# Editing a minibinder against UTP--glucose-1-phosphate uridylyltransferase

A phenylalanine on a helix of bacterial UTP--glucose-1-phosphate uridylyltransferase was the landmark of this binding site, with side chains from a 68-residue minibinder gathered around its ring. All structures and binding outcomes here were computed rather than measured, so they may be mistaken.

Target sequence: MALDLAVVPVAGLGTRLLPATKSQPKEMLPVGRRPVVQYVVEELRESGIKRILFVTGYGKSSIEDFFDVNQQLTTHLRQTGKEEQLAELAFERSQVQYAYTRQREQLGLGHAVLIGEPFVGKQPFVVALGDSIIGMHAKSHIVERMINEYEKTKADVIVCFEELDNPKDVVNYGIAKPKGTITGDVFELESLVEKPAVDEAPSNLAVAARYVFSPAIFEELQKTERGKGGEIQLTDAMQQVLKKGGKGIGIRLPKDEPRFDIGNFESYFQAFVDFALSDPQFGEGLEIYLREKLSLKSEEE

Starting binder: GRKREVYDFSIFDLNGKQAITMLLSYAAHEGLAKAEGDTEKADEYEDITDQAIEWVKENNPEAREYLS

The two are predicted to dock like this:
């Protein structure tokens, strides 16, 4: 069966962005001129994904509305001749099918993925975190490459990894333990270590928001859910699949397809600025505007 | 006129370099809104950006060294 299904968790708590006076989903925050989740969907669509299951939560109805066709707005823009703005709605006409389900309790990422099981069934699938953009303006082939690796190997766990610039940052991430020596971007994955101490980290390769799974992941996710009532960690389920003989593959994210994580405000501010300044239409003029608005000192001074 | 909302930038707990990035982000929101012709959004972000600049000048000495 062709792998064309993705699960996109978006159930995390909303954040307030000034000037917003109420919570909105962090996945709907604009980065440059588009919401985060639009970039995630565009990346998935360009990689051959045809069906997307969003795992939502309280306060996330705007995500559902965003991917619906807004016929009233489309008609207005056509009647007023606003061709550029009409082009920005082209994503509404994509052939991607959307479904929505809710994570009713905040039990972590592993639980969000498990909620997808009734819809995924026995199919392989992508998991893409709804709060991370891969590549500037979503220009990335990483999910396509991960799908191709699945077709080639039928691995149970395929994980995208970003090489950390600062080795001390391993304490914040799930870190790859490769099987043997890595000679390229694709490698066998022995296990994962969650948030290791710096001197215990098996590599500097950090989990980077994109996964491909066989349905074997669900058995391990269910086992954790049934016994505890605590959070289900996706990393723990992956480790159990691998420990029980499942096949694991890691893929290194290319340096020219960076990950933009909007999970905290400093990262969000940085991502917004990077996307705005690299906007092909407005970025150059915006740089001039920002220097004047903020009276920035030149670094060469 | 309408009363202006007063914003609390301390909620972000930013160091000086991060505070400059915040100012860039708000000013970029304003600039893109202006370029797209969304005057209401542009006005809102202009107010936020202006308040953020004053807050940084008053409350973040490290960040002030990047501003004229």
């Amino acid at each position: 069966m062709a792998l064309d299904l993705a699960v996109v968790p978006v159930a995390g708590l909303g954040t307030r962005l000034l000037p917003a006076t109420k919570s909105q989903p962090k996945e709907m925050l604009p980065v440059g001129r588009r919401p985060v989740v639009q970039y995630v969907v565009e990346e998935l669509r360009e990689s051959g994904i045809k069906r997307i299951l969003f795992v939502t939560g309280y306060g996330k109805s705007s995500i559902e509305d965003f991917f619906d066709v807004n016929q009233q707005l489309t008609t207005h823009l056509r009647q007023t001749g606003k061709e550029e703005q009409l082009a920005e709605l082209a994503f509404e006409r994509s052939q991607v099918q959307y479904a929505y389900t809710r994570q009713r309790e905040q039990l972590g990422l592993g639980h969000a993925v498990l909620i997808g099981e009734p819809f995924v069934g026995k199919q392989p699938f992508v998991v893409a975190l709804g709060d991370s953009i891969i590549g500037m303006h979503a220009k990335s082939h990483i999910v396509e490459r991960m799908i191709n690796e699945y077709e080639k190997t039928k691995a149970d766990v395929i994980v995208c990894f970003e090489e950390l610039d600062n080795p001390k940052d391993v304490v914040n991430y799930g870190i790859a333990k490769p099987k043997g020596t890595i000679t390229g971007d694709v490698f066998e994955l022995e296990s994962l270590v969650e948030k290791p101490a710096v001197d215990e980290a098996p590599s500097n390769l950090a989990v980077a928001a994109r996964y491909v799974f066989s349905p074997a992941i669900f058995e391990e996710l269910q086992k954790t859910e049934r016994g505890k009532g605590g959070e289900i960690q996706l990393t723990d389920a992956m480790q159990q699949v691998l420990k029980k003989g499942g096949k694991g593959i890691g893929i290194r994210l290319p340096k020219d397809e960076p990950r933009f994580d909007i999970g905290n405000f400093e990262s969000y501010f940085q991502a917004f600025v990077d996307f705005a300044l690299s906007d092909p239409q407005f970025g150059e003029g915006l740089e001039i505007y920002l220097r004047e608005k903020l009276s920035l000192k030149s670094e060469e001074e | 006129g309408r009363k202006r909302e007063v914003y609390d930038f301390s909620i972000f707990d930013l160091n000086g370099k991060q505070a400059i990035t915040m100012l860039l982000s708000y000013a970029a929101h304003e600039g893109l809104a202006k370029a797209e012709g969304d005057t209401e959004k542009a006005d809102e972000y202009e107010d936020i950006t202006d308040q953020a600049i004053e807050w940084v000048k008053e409350n973040n000495p490290e960040a002030r060294e990047y501003l004229s």

That phenylalanine was target F269. The binder's first helix ran past it and along a hydrophobic surface that included target F272, L286, L290 and L294, flanked by the positive charges of target R33 and K293. A script chose the edits and applied them to the best design so far, called the parent.

## D to R at position 50

In the binder's second helix, D50 formed a salt bridge with target K293. The predicted outcome of changing it to R was a large loss of binding. No reliable pose emerged, probably because an attraction between opposite charges had become a repulsion. The starting design remained the parent.

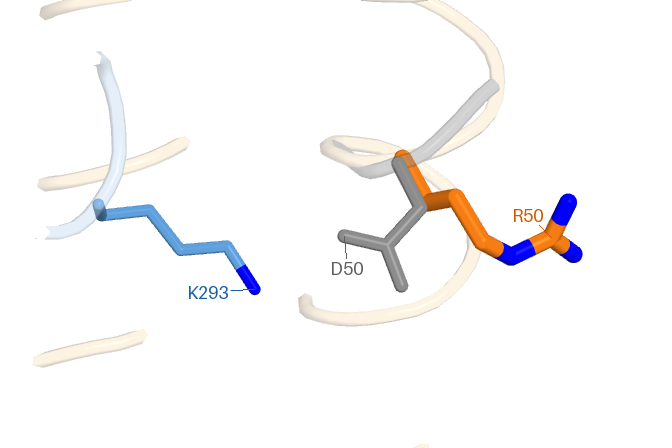
D to R at position 50 is overlaid on the parent's pose near target K293, with the old side chain gray, the new one orange and the target blue. In every panel, a dashed line is a polar contact in that particular model; the text goes by what most predictions agree on, which may be fewer bonds.

## A to E at position 28, E to D at position 36

Binder A28 rested against target F272 and L290, while binder E36 paired with target R33. With both edits, the design was predicted to be a far weaker binder and was dropped. Its placement was uncertain. Burying a carboxylate among hydrophobic groups is costly, and a shorter acid might miss the arginine, so either edit could have been responsible.

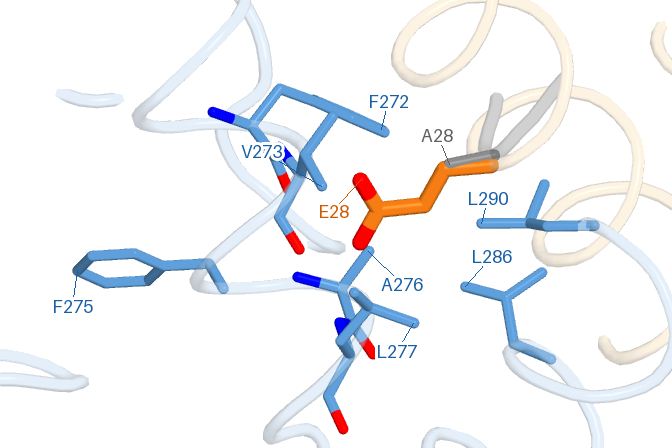
A to E at position 28 is overlaid on the parent's pose near target F272, A276 and L290.

## M to A at position 22, Y to W at position 66

Binder M22 lay against target F269, and binder Y66 shared a backbone hydrogen bond with target K297. According to the prediction, these edits made the binder much worse at holding the target, and neither was kept. There was no dependable pose to inspect. Alanine may have left the target's ring uncovered, though the bulkier tryptophan could also have contributed.

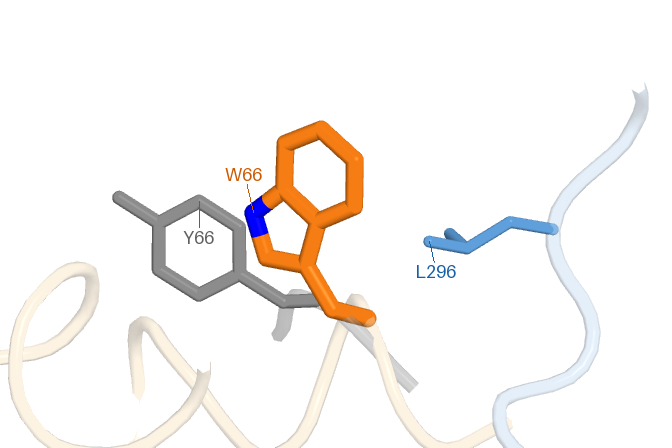
Y to W at position 66 is shown beside target L296.

## F to W at position 12, S to L at position 25

Binder F12 reached from a loop to target F265 and F269, and binder S25 also met F269. Enlarging both brought a steep loss of predicted binding, so the parent stayed. The design found no convincing position on the target, perhaps because one or both side chains crowded that ring.

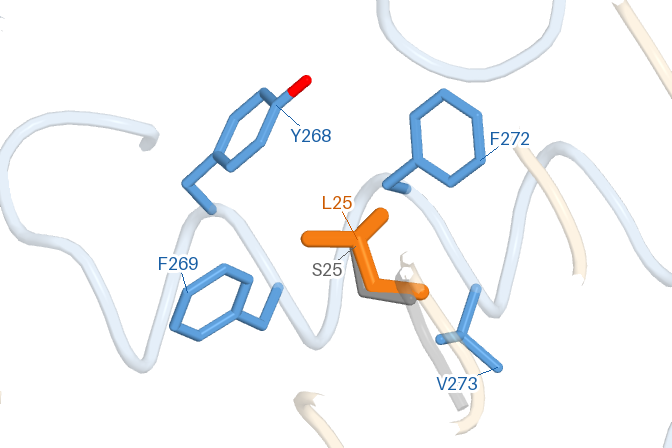
S to L at position 25 is overlaid on the parent's pose near target Y268, F269, F272 and V273.

## G to A at position 31

Binder G31 only grazed target L286 and Y289. The alanine version was modelled as a far weaker binder and was set aside. Its binding geometry was unresolved. Alanine usually suits a helix better than glycine, which suggests that the interface had no room here for even a methyl group.

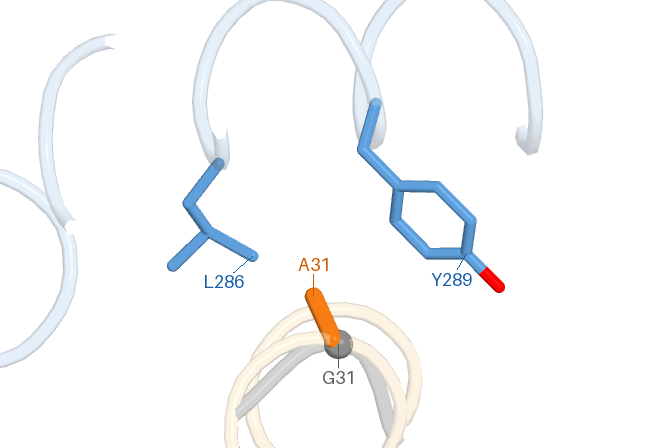
G to A at position 31 is overlaid on the parent's pose beside target L286 and Y289.

## Y to L at position 26, Y to K at position 66

Binder Y26 touched target L18 and F269, while binder Y66 had its backbone bond to target K297. Together, the edits were predicted to make the binder better at holding the target, and this design became the parent.

Both new residues made only faint contact, L26 with target L18 and K66 with target S295 through K297. Elsewhere, binder Y7 gained packing against target A20, binder E30 against target Y289 and binder Y45 against target L18, while binder A27 left target L294. Shedding a bulky ring may have let neighbours settle closer, but neither edit could be credited alone.

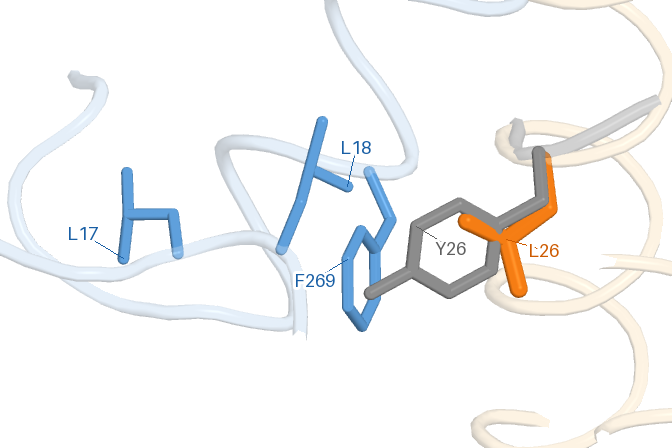
Y to L at position 26 is shown with target L17, L18 and F269.

## E to D at position 30

Binder E30 lay against target Y289, hydrogen-bonded to it and formed a salt bridge with target K293. The computed outcome of shortening it was a large loss of binding, and the edit was discarded. No trustworthy pose resulted. Aspartate keeps the charge, so the likely problem was reach.

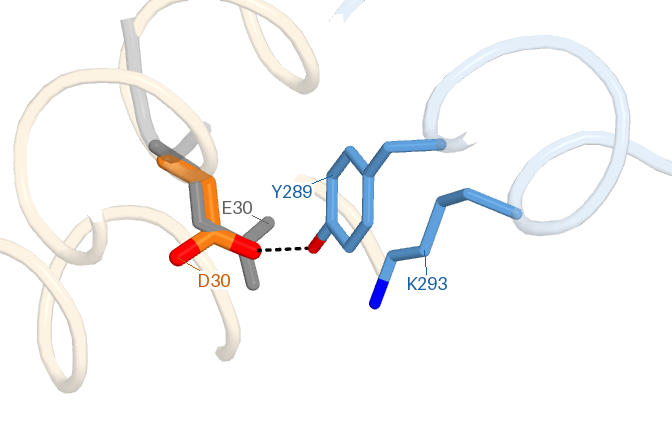
E to D at position 30 is shown with target Y289 and K293.

## S to N at position 68

The binder's terminal S68 touched target S295 and hydrogen-bonded to its backbone. With N there, the design was expected to bind about as well as the parent, which was retained. Asparagine made the same contacts, consistent with either small polar residue serving here.

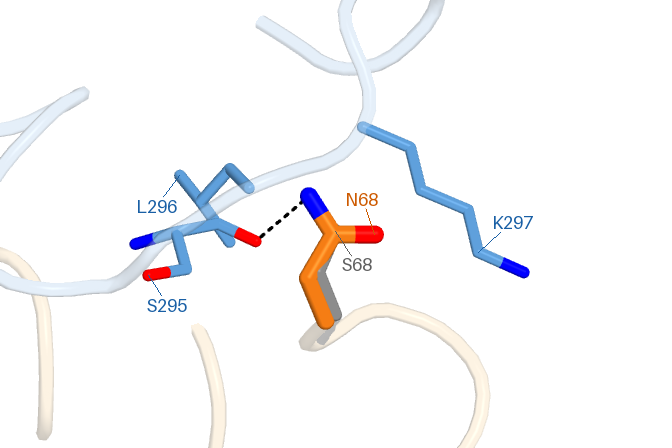
S to N at position 68 is shown with target S295, L296 and K297.

## L to I at position 32

Binder L32 nestled among target G32, R33, F272, A276, F282 and L286. In the prediction, isoleucine made the binder much worse at holding the target, so leucine stayed. I32 reached only target R33 and L286, the binder shifted, and its L24 lost touch with target V273. Isoleucine is the same size but branches nearer the backbone, a shape that apparently fitted this pocket poorly.

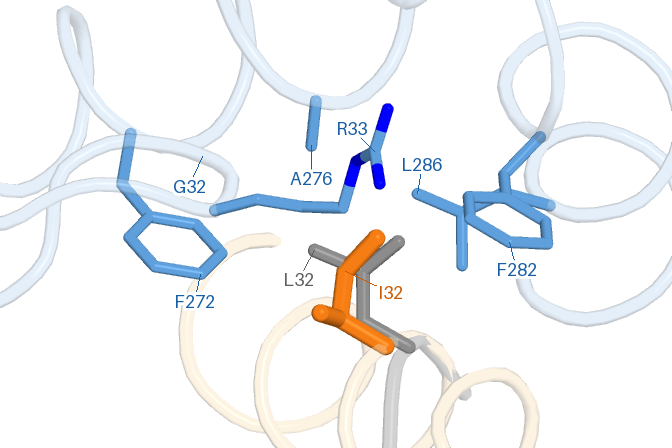
L to I at position 32 is shown among target G32, R33, F272, A276, F282 and L286.

## Y to F at position 7, A to Q at position 28

Binder Y7 leaned on target P19 and A20, and binder A28 on target F272 and L290. The pair of edits produced a large predicted loss of binding and was not carried forward. No clear pose was found. Glutamine, like the earlier glutamate, may have been too large and polar for position 28, although neither was tested alone.

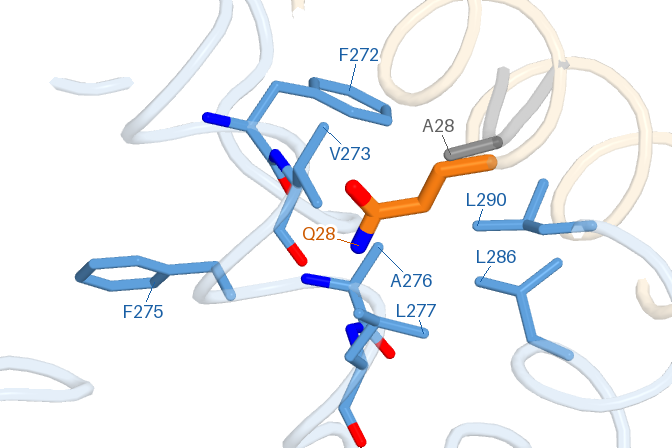
A to Q at position 28 is overlaid on the parent's pose near target F272, A276 and L290.

## E to K at position 30

This edit reversed the charge of binder E30, the partner of target Y289 and K293. The design came out as a far weaker binder in the model and was dropped. It could not be placed with confidence. Repulsion from the target lysine was a plausible cause, and with the aspartate result it suggested that both charge and length mattered.

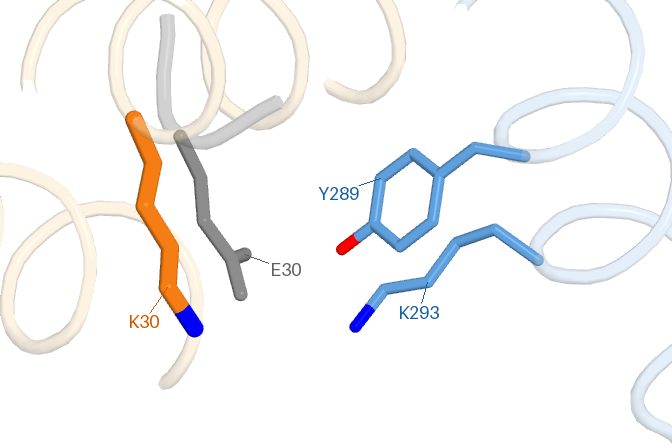
E to K at position 30 is shown with target Y289 and K293.

## L to E at position 23, S to A at position 25

Binder L23 contacted target L294, and binder S25 sat against target F269. The prediction had these edits making the binder far worse at holding the target, leaving the parent unchanged. The pose was unreliable. Putting an acid against a leucine seemed the likelier cause, but losing the serine hydroxyl could not be ruled out.

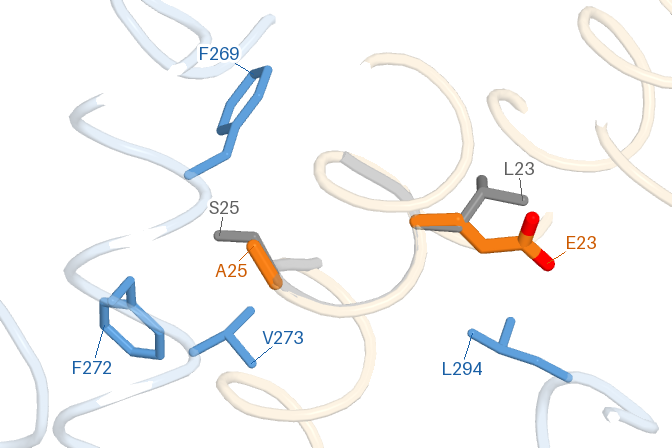
L to E at position 23 and S to A at position 25 are overlaid on the parent's pose near target F269, F272, V273 and L294.

## L to M at position 24, K to A at position 66

Binder L24 fitted against target V273, L290 and L294, while binder K66 skimmed target S295 through K297. The outcome was no real change in predicted binding, and the parent stayed. M24 kept target V273 and L294 but lost L290, A66 remained peripheral, and binder A27 regained target L294. These small packing changes may have offset one another.

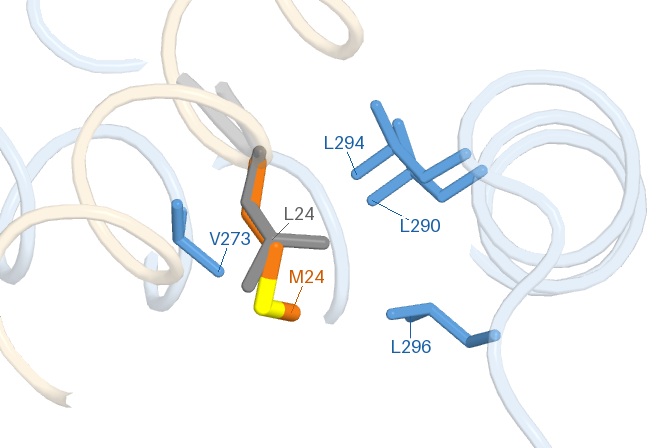
L to M at position 24 is shown with target V273, L290, L294 and L296.

## K to I at position 34

Binder K34 lay along target Y289 and hydrogen-bonded to it. The isoleucine design was predicted to be a much weaker binder and was not kept. I34 had no consistent contact, and the binder moved, separating its Y7 from target P19 and its L24 from target V273 and L290. Lysine's long chain and polar tip had probably helped position the helix.

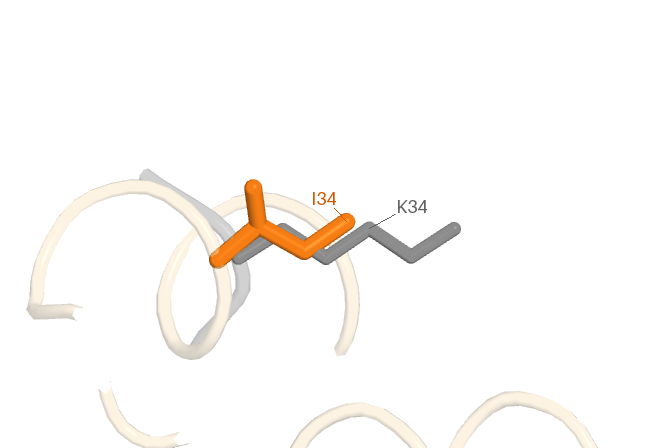
K to I at position 34 is shown with the parent overlaid on the new pose and no target residue near enough to draw.

## L to F at position 26

Binder L26 only brushed target L18. According to the prediction, phenylalanine made the binder better at holding the target, and this design became the parent. F26 packed against target P19 and F269, and binder I48 also gained contact with P19. The ring seemed to span a gap that leucine could not, without the cost of burying tyrosine's hydroxyl, though F and Y were never compared in isolation.

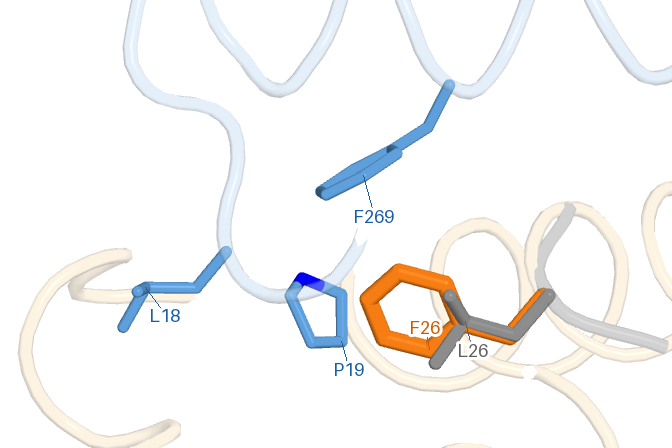
L to F at position 26 is shown with target L18, P19 and F269.

## S to N at position 68, revisited

In this parent, binder S68 made only glancing contact with target S295. Changing it to N left computed binding essentially level, so serine stayed. N68 lightly touched target S295 and K297, while binder I48 lost target P19. The chain's end appeared to contribute little.

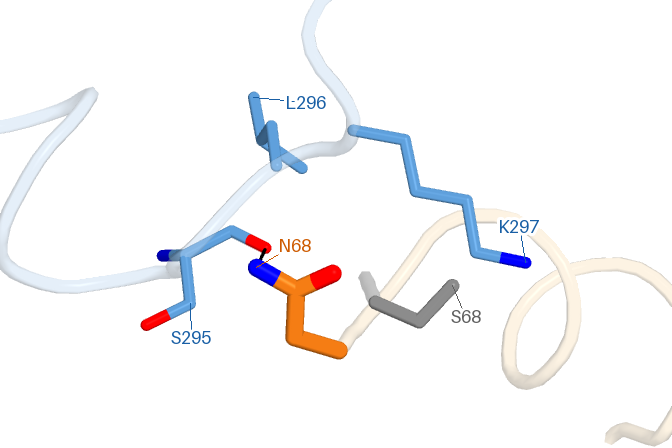
S to N at position 68 is shown near target S295, L296 and K297.

## E to A at position 54, S to N at position 68

Binder E54 had no stable target contact, and binder S68 just reached target S295. With both edits, the design was modelled as a roughly equal binder and did not replace the parent. A54 stayed out of the interface, N68 packed against target S295 and hydrogen-bonded to its backbone, and binder H29 gained a hydrogen bond to target Y268. The added contacts did not explain the flat result.

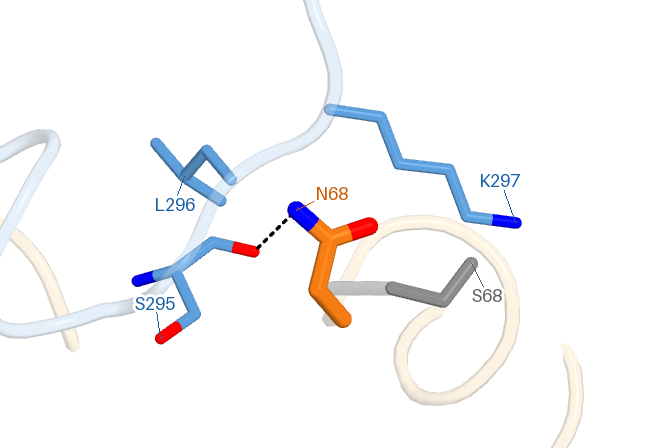
S to N at position 68 is shown alongside target S295, L296 and K297.

## The final design and what the target wants

The best design carried two net edits, Y to F at position 26 (by way of L) and Y to K at position 66. It was predicted to bind far better than the start, with a confidently modelled interface.

Final binder: GRKREVYDFSIFDLNGKQAITMLLSFAAHEGLAKAEGDTEKADEYEDITDQAIEWVKENNPEAREKLS

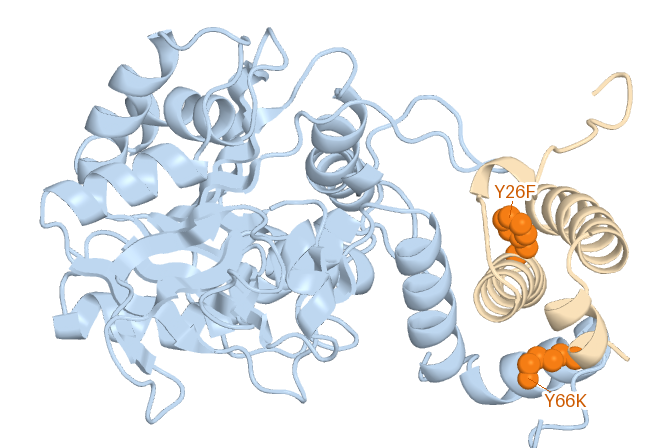
The final complex shows the target in pale blue and the binder in pale orange, with binder F26 and K66 as orange spheres.

The predictions favored close, mostly hydrophobic packing around target F269, supplied by binder F12, T21, M22, S25 and F26, with the ring at position 26 also reaching target P19. Along the binder's first helix, they favored leucine at 32, glycine at 31 and, on the less certain evidence of paired edits, a small residue at 28 and hydrophobic ones at 23 and 24.

On the polar side, they favored binder E30, K34 and D50 facing target Y289 and K293, while binder E36 kept its pairing with target R33. Binder positions 54 and 68 tolerated the edits tried, as did 66 in going from K to A. For predicted binding, the things to avoid were positive charge facing target K293, shorter side chains at 30 or 34, branching near the backbone at 32, and extra bulk where the helix lay closest to the target.